Designing a minibinder against RidA

The target is the enamine deaminase RidA, from the Terrabacteria group.

Target sequence: MNQNIKLLRNSNLADVSYAYASEIAEGSKIYHLAGACPLDRDGKVPENLSIGEQATLCVENIQSVLAQIGATLKDIAYTRVLVATQDRDDLVEAWHAYEAFMGEHDAPSTLHGVTVLGYPNQKVEIEVVVAIK

Starting minibinder: VDYQALADSLDAYVDTDNSRRGRKRKRLLAMAKEALERLATPNLSPTTTDVGKRHLTVIAQQLRDFGAPGIYRRIMRAVSQ

A model of the two together, with the target as the first chain:
């Protein structure tokens, strides 16, 4: 059980794959992570990656920051998934790739299509808010 | 490694559990199949292959945790070759 973050579900709402809210424990340190881009160590988005593969790189990059601050994915309080697309299937692909990392930790999230993202070849960006004690 | 044959073999898995956990497992199986089909693509670069294997590995680890450890073991054997 994550003592720092309480995920709130609501039986009066649709049974979706994410909690409708998260409660952050009093006294927590709150980190707003920079939007994670699917960059390799050379600062480039590798070519010919699927949407799901780009999302995987984004979460791996988030995990590196989490390790630096002594956190894990279970300390994520909120997520925004951004996909440069007009195709709903691409949104779903990115979402499912992100969700696969989260296991049982269904943090509240948003999923948006956007016109373009900042790096060449970039189709996915993932922004998280993290809370640890 | 015959990633397409492994992807095709996942079609034999029957999952009638309609709970949140069962729905998650069904999504993970679909994702695993797609990731395996990506790895079966001819002429993938080493970089694309590496990322694809890591993507599939995350999916496989979740399959282990969501009640499909046999599929996890088959995937991990394929990826480690």
């Amino acid at each position: 059980m994550n003592q720092n973050i309480k995920l709130l579900r609501n039986s009066n709402l649709a049974d979706v794959s994410y909690a409708y809210a998260s409660e952050i424990a009093e006294g927590s340190k709150i980190y707003h992570l920079a939007g994670a881009c699917p960059l390799d160590r050379d600062g480039k988005v590798p070519e010919n990656l699927s949407i799901g593969e780009q999302a995987t790189l984004c979460v791996e990059n988030i995990q590196s920051v989490l390790a630096q601050i002594g956190a894990t994915l279970k300390d994520i309080a909120y997520t925004r998934v951004l996909v440069a697309t007009q195709d709903r299937d691409d949104l779903v692909e990115a979402w499912h790739a992100y969700e696969a990392f989260m296991g049982e930790h269904d943090a509240p999230s948003t999923l948006h299509g956007v016109t373009v993202l900042g790096y060449p070849n970039q189709k996915v960006e993932i922004e998280v808010v993290v809370a640890i004690k | 490694v015959d990633y397409q044959a492994l992807a095709d073999s996942l079609d034999a898995y029957v999952d009638t559990d309609n709970s949140r956990r069962g729905r998650k497992r069904k999504r993970l199986l679909a994702m695993a199949k797609e990731a395996l089909e990506r790895l079966a693509t001819p002429n993938l670069s080493p970089t694309t292959t590496d990322v694809g294997k890591r993507h599939l590995t995350v999916i496989a680890q979740q399959l282990r945790d969501f009640g499909a450890p046999g599929i996890y073991r088959r995937i991990m054997r394929a990826v480690s070759q």

All structures and binding effects described here are inferred by computation, not observed in experiments.

Trial 1. The binder edits L28->D, T47->L, H55->N and V58->I make the modelled interaction much weaker. In the starting design, L28 and V58 rest on the target's A100, V58 also on F101, and T47 on P46. The binder's H55 lies against the target's G52, E53 and T56, hydrogen bonding to T56. The edited binder cannot be placed reliably, so no single edit can be blamed. The start remains the working design.

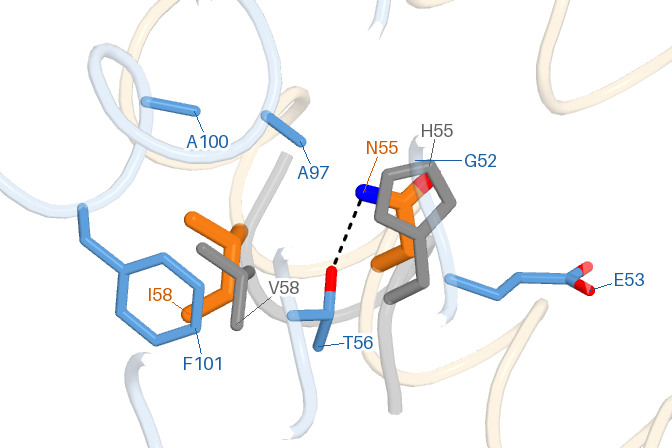
H55->N and V58->I near the target's G52, T56, A100 and F101, with old side chains gray, new ones orange and target residues blue. The close-ups each come from a single predicted structure, whose polar contacts are dashed; the description keeps to bonds found in a majority of the models.

Trial 2. With A30->E, V51->I, G52->A and H55->Y, the binder is more likely to bind, by the model. On its third helix, I51 keeps valine's contacts with the target's L49, E53 and L57. Y55 gives up the hydrogen bond to T56 and the contact with E53, but reaches the target's A97. The binder's A52 only grazes E53, and E30 has no lasting partner. Fuller hydrophobic packing may explain the gain, though this trial cannot divide the credit. All four edits enter the working design.

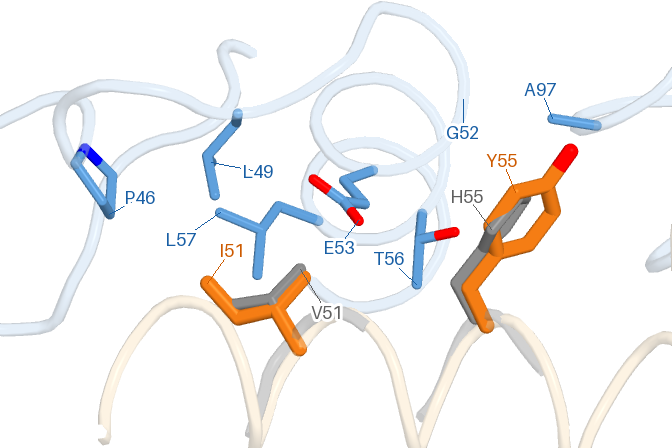
H55->Y and V51->I among the target's L49, G52, T56, L57 and A97.

Trial 3. Reverting one position, Y55->H, weakens the modelled interaction. Histidine touches the target's G52, T56 and A97, as tyrosine does, and even restores the hydrogen bond to T56. Elsewhere, the binder's T48 loses the target's L49. The larger tyrosine ring probably covers this surface better, which seems to matter more than the hydrogen bond. Y55 stays.

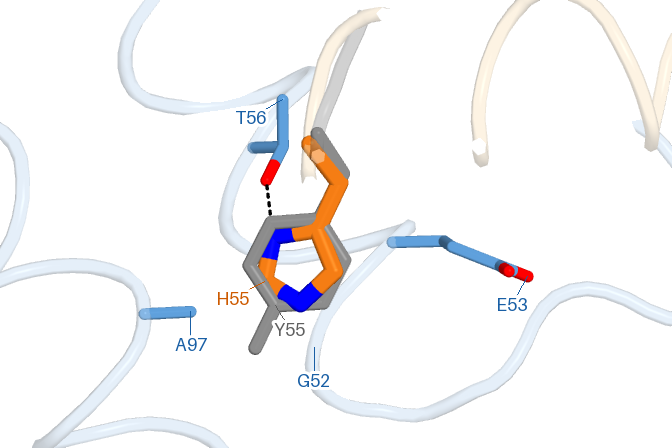
Y55->H beside the target's G52, E53, T56 and A97.

Trial 4. K24->R, Y55->H, Y72->H and R73->E together leave the binder less likely to bind, by the model. On its second helix, R24 keeps the hydrogen bond to the target's G103 backbone and adds salt bridges to E99 and D106. Binder positions 72 and 73, on the fourth helix, make no steady contact. H55 again bonds to the target's T56. That edit is unfavorable alone and may account for the loss, which the new salt bridges do not offset. None is kept.

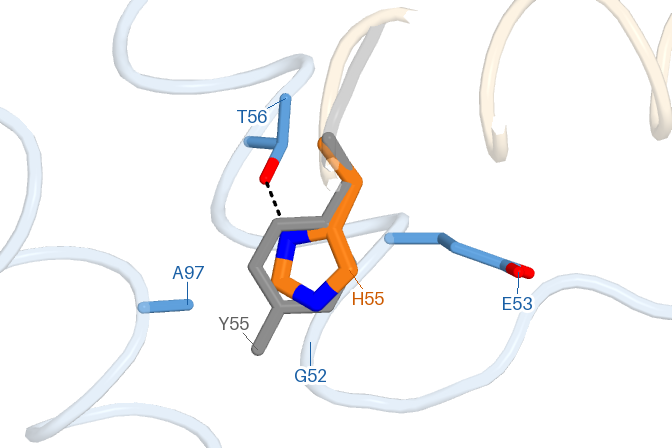
Y55->H with the target's G52, E53, T56 and A97.

Trial 5. A52->V gives a weaker modelled interaction. Where the binder's alanine just brushes the target's E53, valine presses against it, and the binder's Y55 loses the target's G52. A larger side chain here may hold the facing helices apart, so an added contact need not be a gain. A52 is retained.

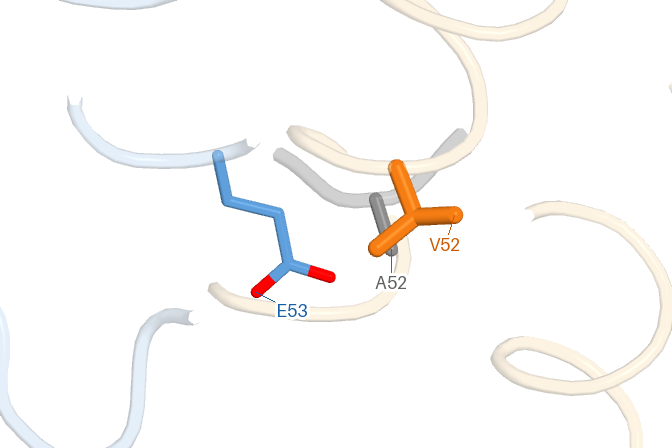
A52->V next to the target's E53.

Trial 6. After T48->Y, the binder is far less likely to bind, by the model. Threonine, on the third helix, rests on the target's loop residue L49. Tyrosine spreads across E47, N48 and L49 and hydrogen bonds to the E47 backbone. These contacts do not explain the drop, although the ring may be too bulky to sit comfortably by the loop. The edit is dropped.

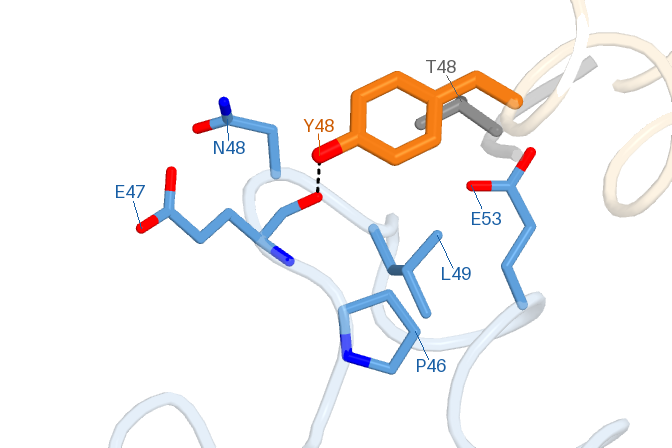
T48->Y at the target's E47, N48 and L49.

Trial 7. The edits R20->E, M31->Y, R54->K and F66->Y leave the modelled interaction about as strong as before. E20 loses arginine's salt bridge to the target's D15, but also its closeness to the positive R9. Y31 adds the target's E93 to its contact with H96, K54 preserves the salt bridge to E60, and Y66 leaves E104. The binder shifts, and its K24 replaces its R27 as partner to the target's H96 and E99. Gains and losses may cancel, and the working design is unchanged.

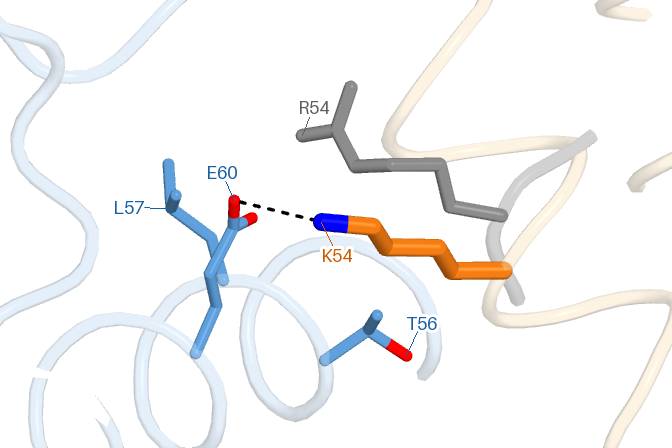
R54->K near the target's T56, L57 and E60.

Trial 8. With Y55->V, the modelled interaction gets weaker. Valine touches the target's T56 and L57 but not G52 or A97. The binder changes position, its R27 losing the salt bridge to the target's E99 and its M31 leaving H96. Hydrophobic character alone appears insufficient at position 55, where tyrosine's size and shape may help set the whole pose. Tyrosine remains.

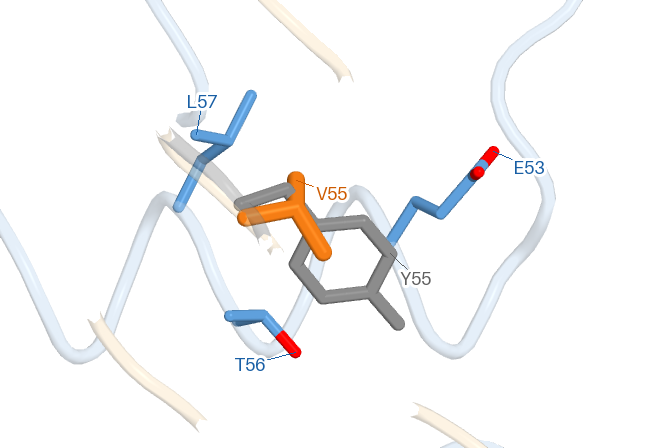
Y55->V near the target's E53, T56 and L57, with the old binder laid onto the new pose.

Trial 9. R20->V makes the binder about equally likely to bind, by the model. The arginine, on the second helix, pairs with the target's D15 while lying near the like-charged R9, and valine holds no steady contact. Attraction and repulsion may roughly balance here, which would also fit the glutamate of trial 7. The working design keeps R20.

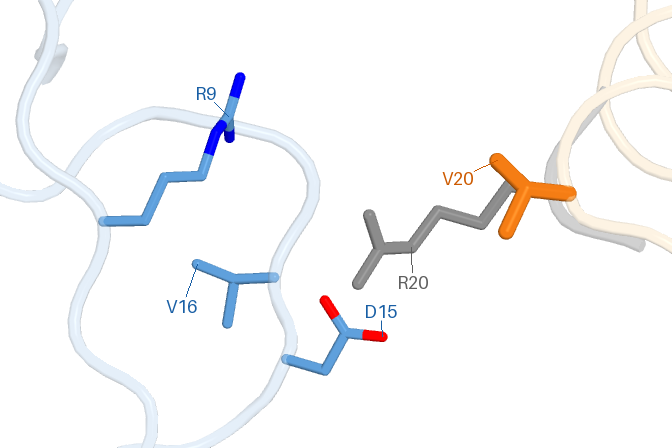
R20->V near the target's R9, D15 and V16.

Trial 10. Combining R38->F, T47->V, I51->H and Y55->I greatly weakens the modelled interaction. No dependable pose emerges, so only the old contacts can guide us. The edits remove the charge that pairs with the target's E53, put a polar ring where isoleucine meets L49 and L57, and take away the tyrosine over G52, T56 and A97. Any of these could contribute, and all four edits are discarded.

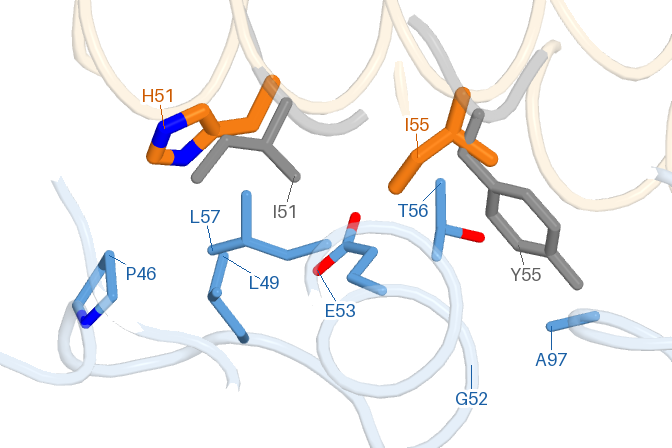
I51->H and Y55->I with the target's L49, G52, T56, L57 and A97.

Trial 11. The modelled interaction is essentially unchanged by R27->Y. Tyrosine, on the binder's second helix, lies against the target's H96 as arginine does, but cannot form the salt bridge to E99. Either that bridge contributes little or the ring's packing makes up for it. R27 stays in the working design.

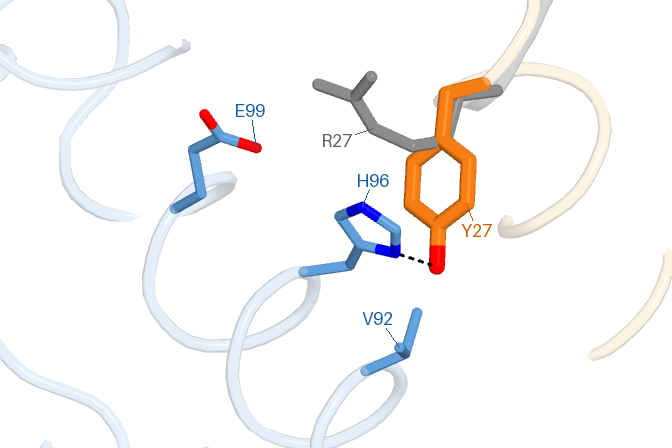
R27->Y beside the target's V92, H96 and E99.

Trial 12. A52->I leaves the binder less likely to bind, by the model. Isoleucine settles against the target's E53, while other packing is lost: the binder's R38 on E53, its T48 on L49 and its Y55 on G52. As with valine, the extra bulk seems to push neighbors off their partners. Alanine is kept.

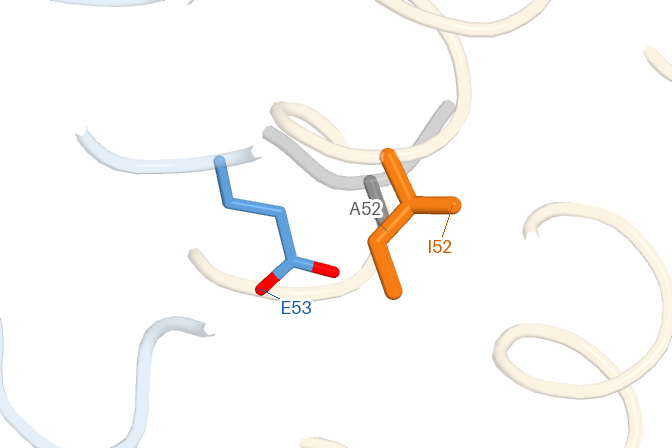
A52->I beside the target's E53.

Trial 13. Under K24->Q, R27->Q, R38->E and V58->T, the modelled interaction becomes far weaker. Both glutamines touch the target's H96, but the bonds to the G103 backbone and E99 are gone. E38 loses the hydrogen bond to the target's N48 and puts a negative charge beside E53. T58 still meets A100 and F101, now bringing a polar group to them. Stripping positive charge from a helix that faces acidic residues is a plausible cause, though no edit is isolated. The set is rejected.

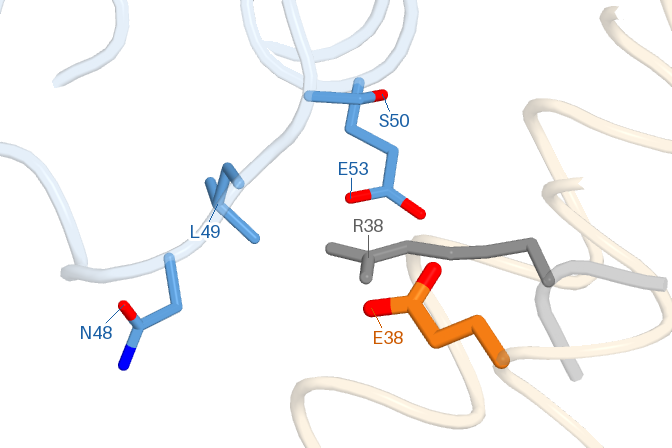
R38->E near the target's N48, L49, S50 and E53.

Trial 14. Q62->H lowers the likelihood of binding, by the model. Both side chains hydrogen bond from the third helix to the target's A100 backbone, but histidine leans on G103 instead of A100. The flexible glutamine may fit this helix end better than a rigid ring. Q62 is retained.

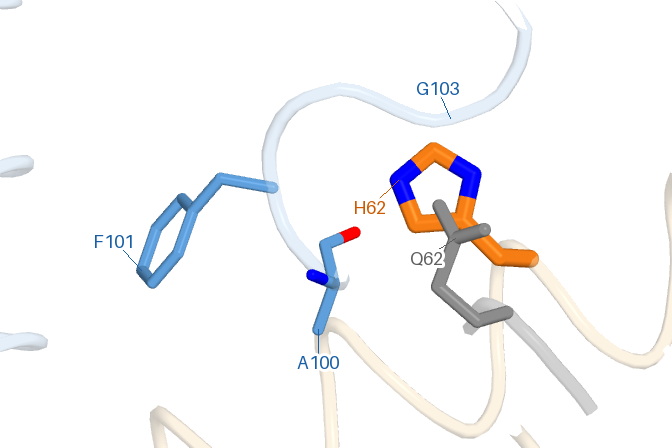
Q62->H at the target's A100, F101 and G103.

Trial 15. With T48->V, the modelled interaction gets stronger. Valine is about the size of threonine, with a methyl group in place of the hydroxyl, and its contact moves from the target's L49 to N48. Together with the tyrosine result, this suggests that the loop suits a compact, nonpolar partner. V48 joins the working design.

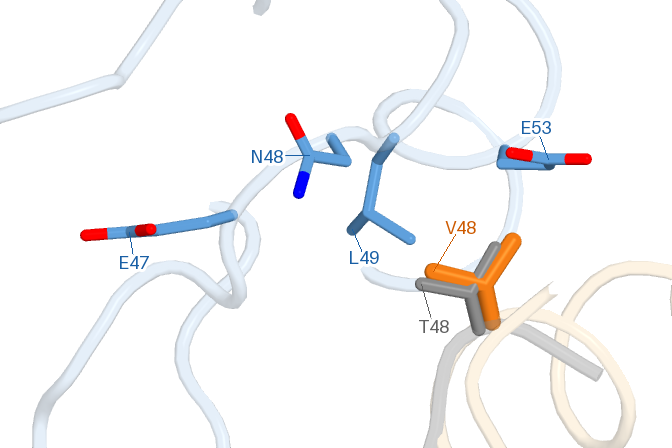
T48->V by the target's E47, N48, L49 and E53.

Trial 16. F66->Y makes the binder more likely to bind, by the model. Phenylalanine, on the third helix, lies against the target's G103 and E104. Tyrosine trades that packing for a hydrogen bond to E104, and its hydroxyl plausibly suits this acidic loop better. The same edit makes no steady contact in the shifted pose of trial 7, so its value may depend on the surrounding design. Y66 is carried forward.

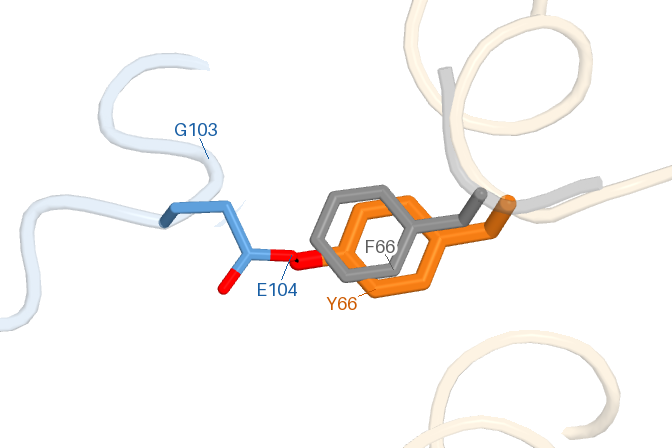
F66->Y beside the target's G103 and E104.

Trial 17. A12->D, Y13->D, V48->A and I51->V produce a weaker modelled interaction. Binder positions 12 and 13 have no steady partner before or after. A48 only skims the target's N48, L49 and E53, while V51 keeps E53 and L57 but exchanges L49 for T56. The smaller side chains may underfill the space by the loop, although the aspartates could also affect the binder's fold. The working design stands.

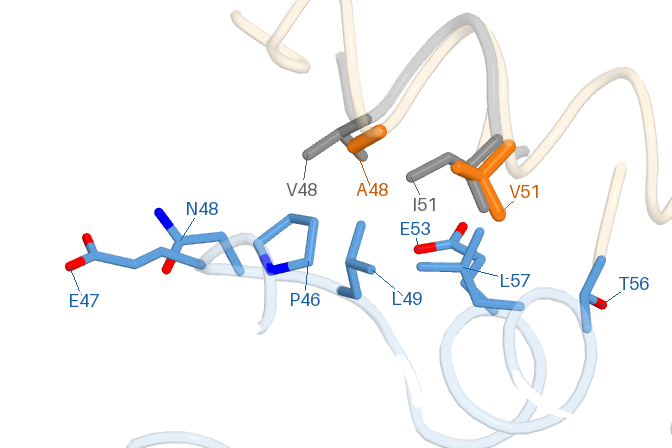
I51->V and V48->A near the target's N48, L49, E53, T56 and L57.

Trial 18. After A52->M, the modelled interaction is much weaker. Methionine lies on the target's E53, and the binder's I51 picks up T56. However, the binder's R38 loses its hydrogen bond to the target's N48, its T47 leaves P46, and its R27 leaves H96. Like valine and isoleucine, methionine appears too large here, and the disturbance spreads further. A52 stays.

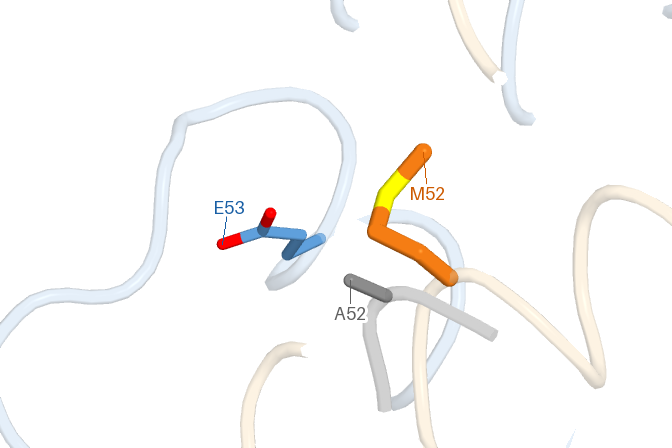
A52->M next to the target's E53.

Trial 19. R38->Y makes the binder much less likely to bind, by the model. Tyrosine, on the second helix, preserves the hydrogen bond to the target's N48 backbone and rests against E53, but the salt bridge to E53 disappears. Positive charge therefore seems important, in agreement with the trials that include phenylalanine or glutamate here. Arginine is kept.

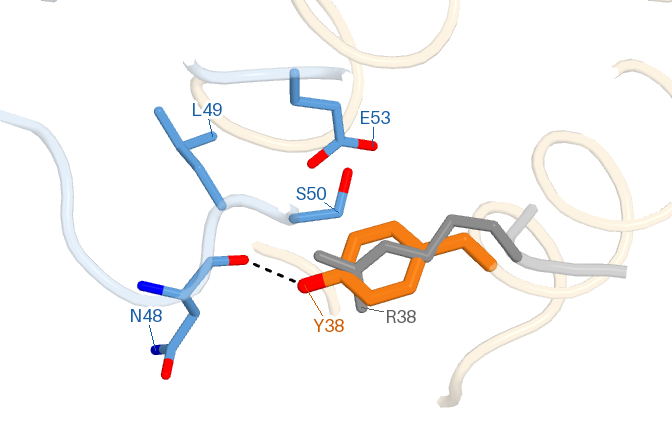
R38->Y with the target's N48, L49, S50 and E53.

The best design overall is the working design from trial 16, carrying A30->E, T48->V, V51->I, G52->A, H55->Y and F66->Y. By the model, it is far more likely to bind than the start, and its interface is predicted with confidence.

Final sequence: VDYQALADSLDAYVDTDNSRRGRKRKRLLEMAKEALERLATPNLSPTVTDIAKRYLTVIAQQLRDYGAPGIYRRIMRAVSQ

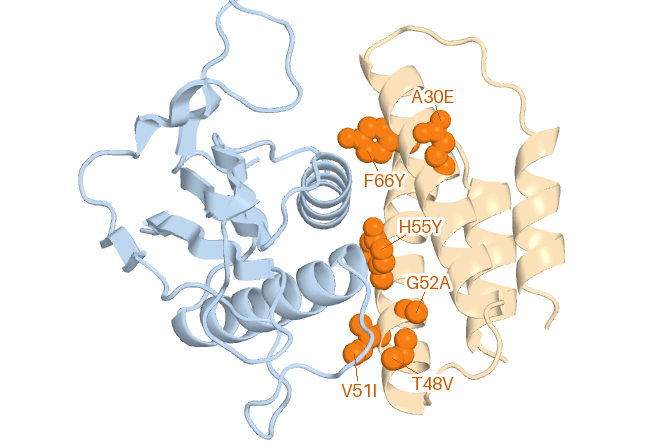
The final complex, with the target pale blue, the binder pale orange and side chains that differ from the start as orange spheres.

The predictions favor a binder whose third helix packs closely against the target. They prefer tyrosine at binder position 55, over the target's G52, T56 and A97, and a compact valine at 48, by N48. Position 52 should stay small, as alanine is. Hydrophobic I51 and V58 cover the target's L49, L57, A100 and F101, though neither is tested alone.

Around this core, the predictions favor arginine at binder position 38 for the target's E53, glutamine at 62 for A100, and tyrosine at 66 for E104. The binder's R21, R23 and R54 also pair with acidic target residues, but their individual worth is unknown, while positions 20 and 27 tolerate the single edits tried. The changes to avoid, by the model, are added bulk at 52, a large ring at 48, histidine or valine at 55, histidine at 62 and loss of the positive charge at 38, even when they bring new contacts.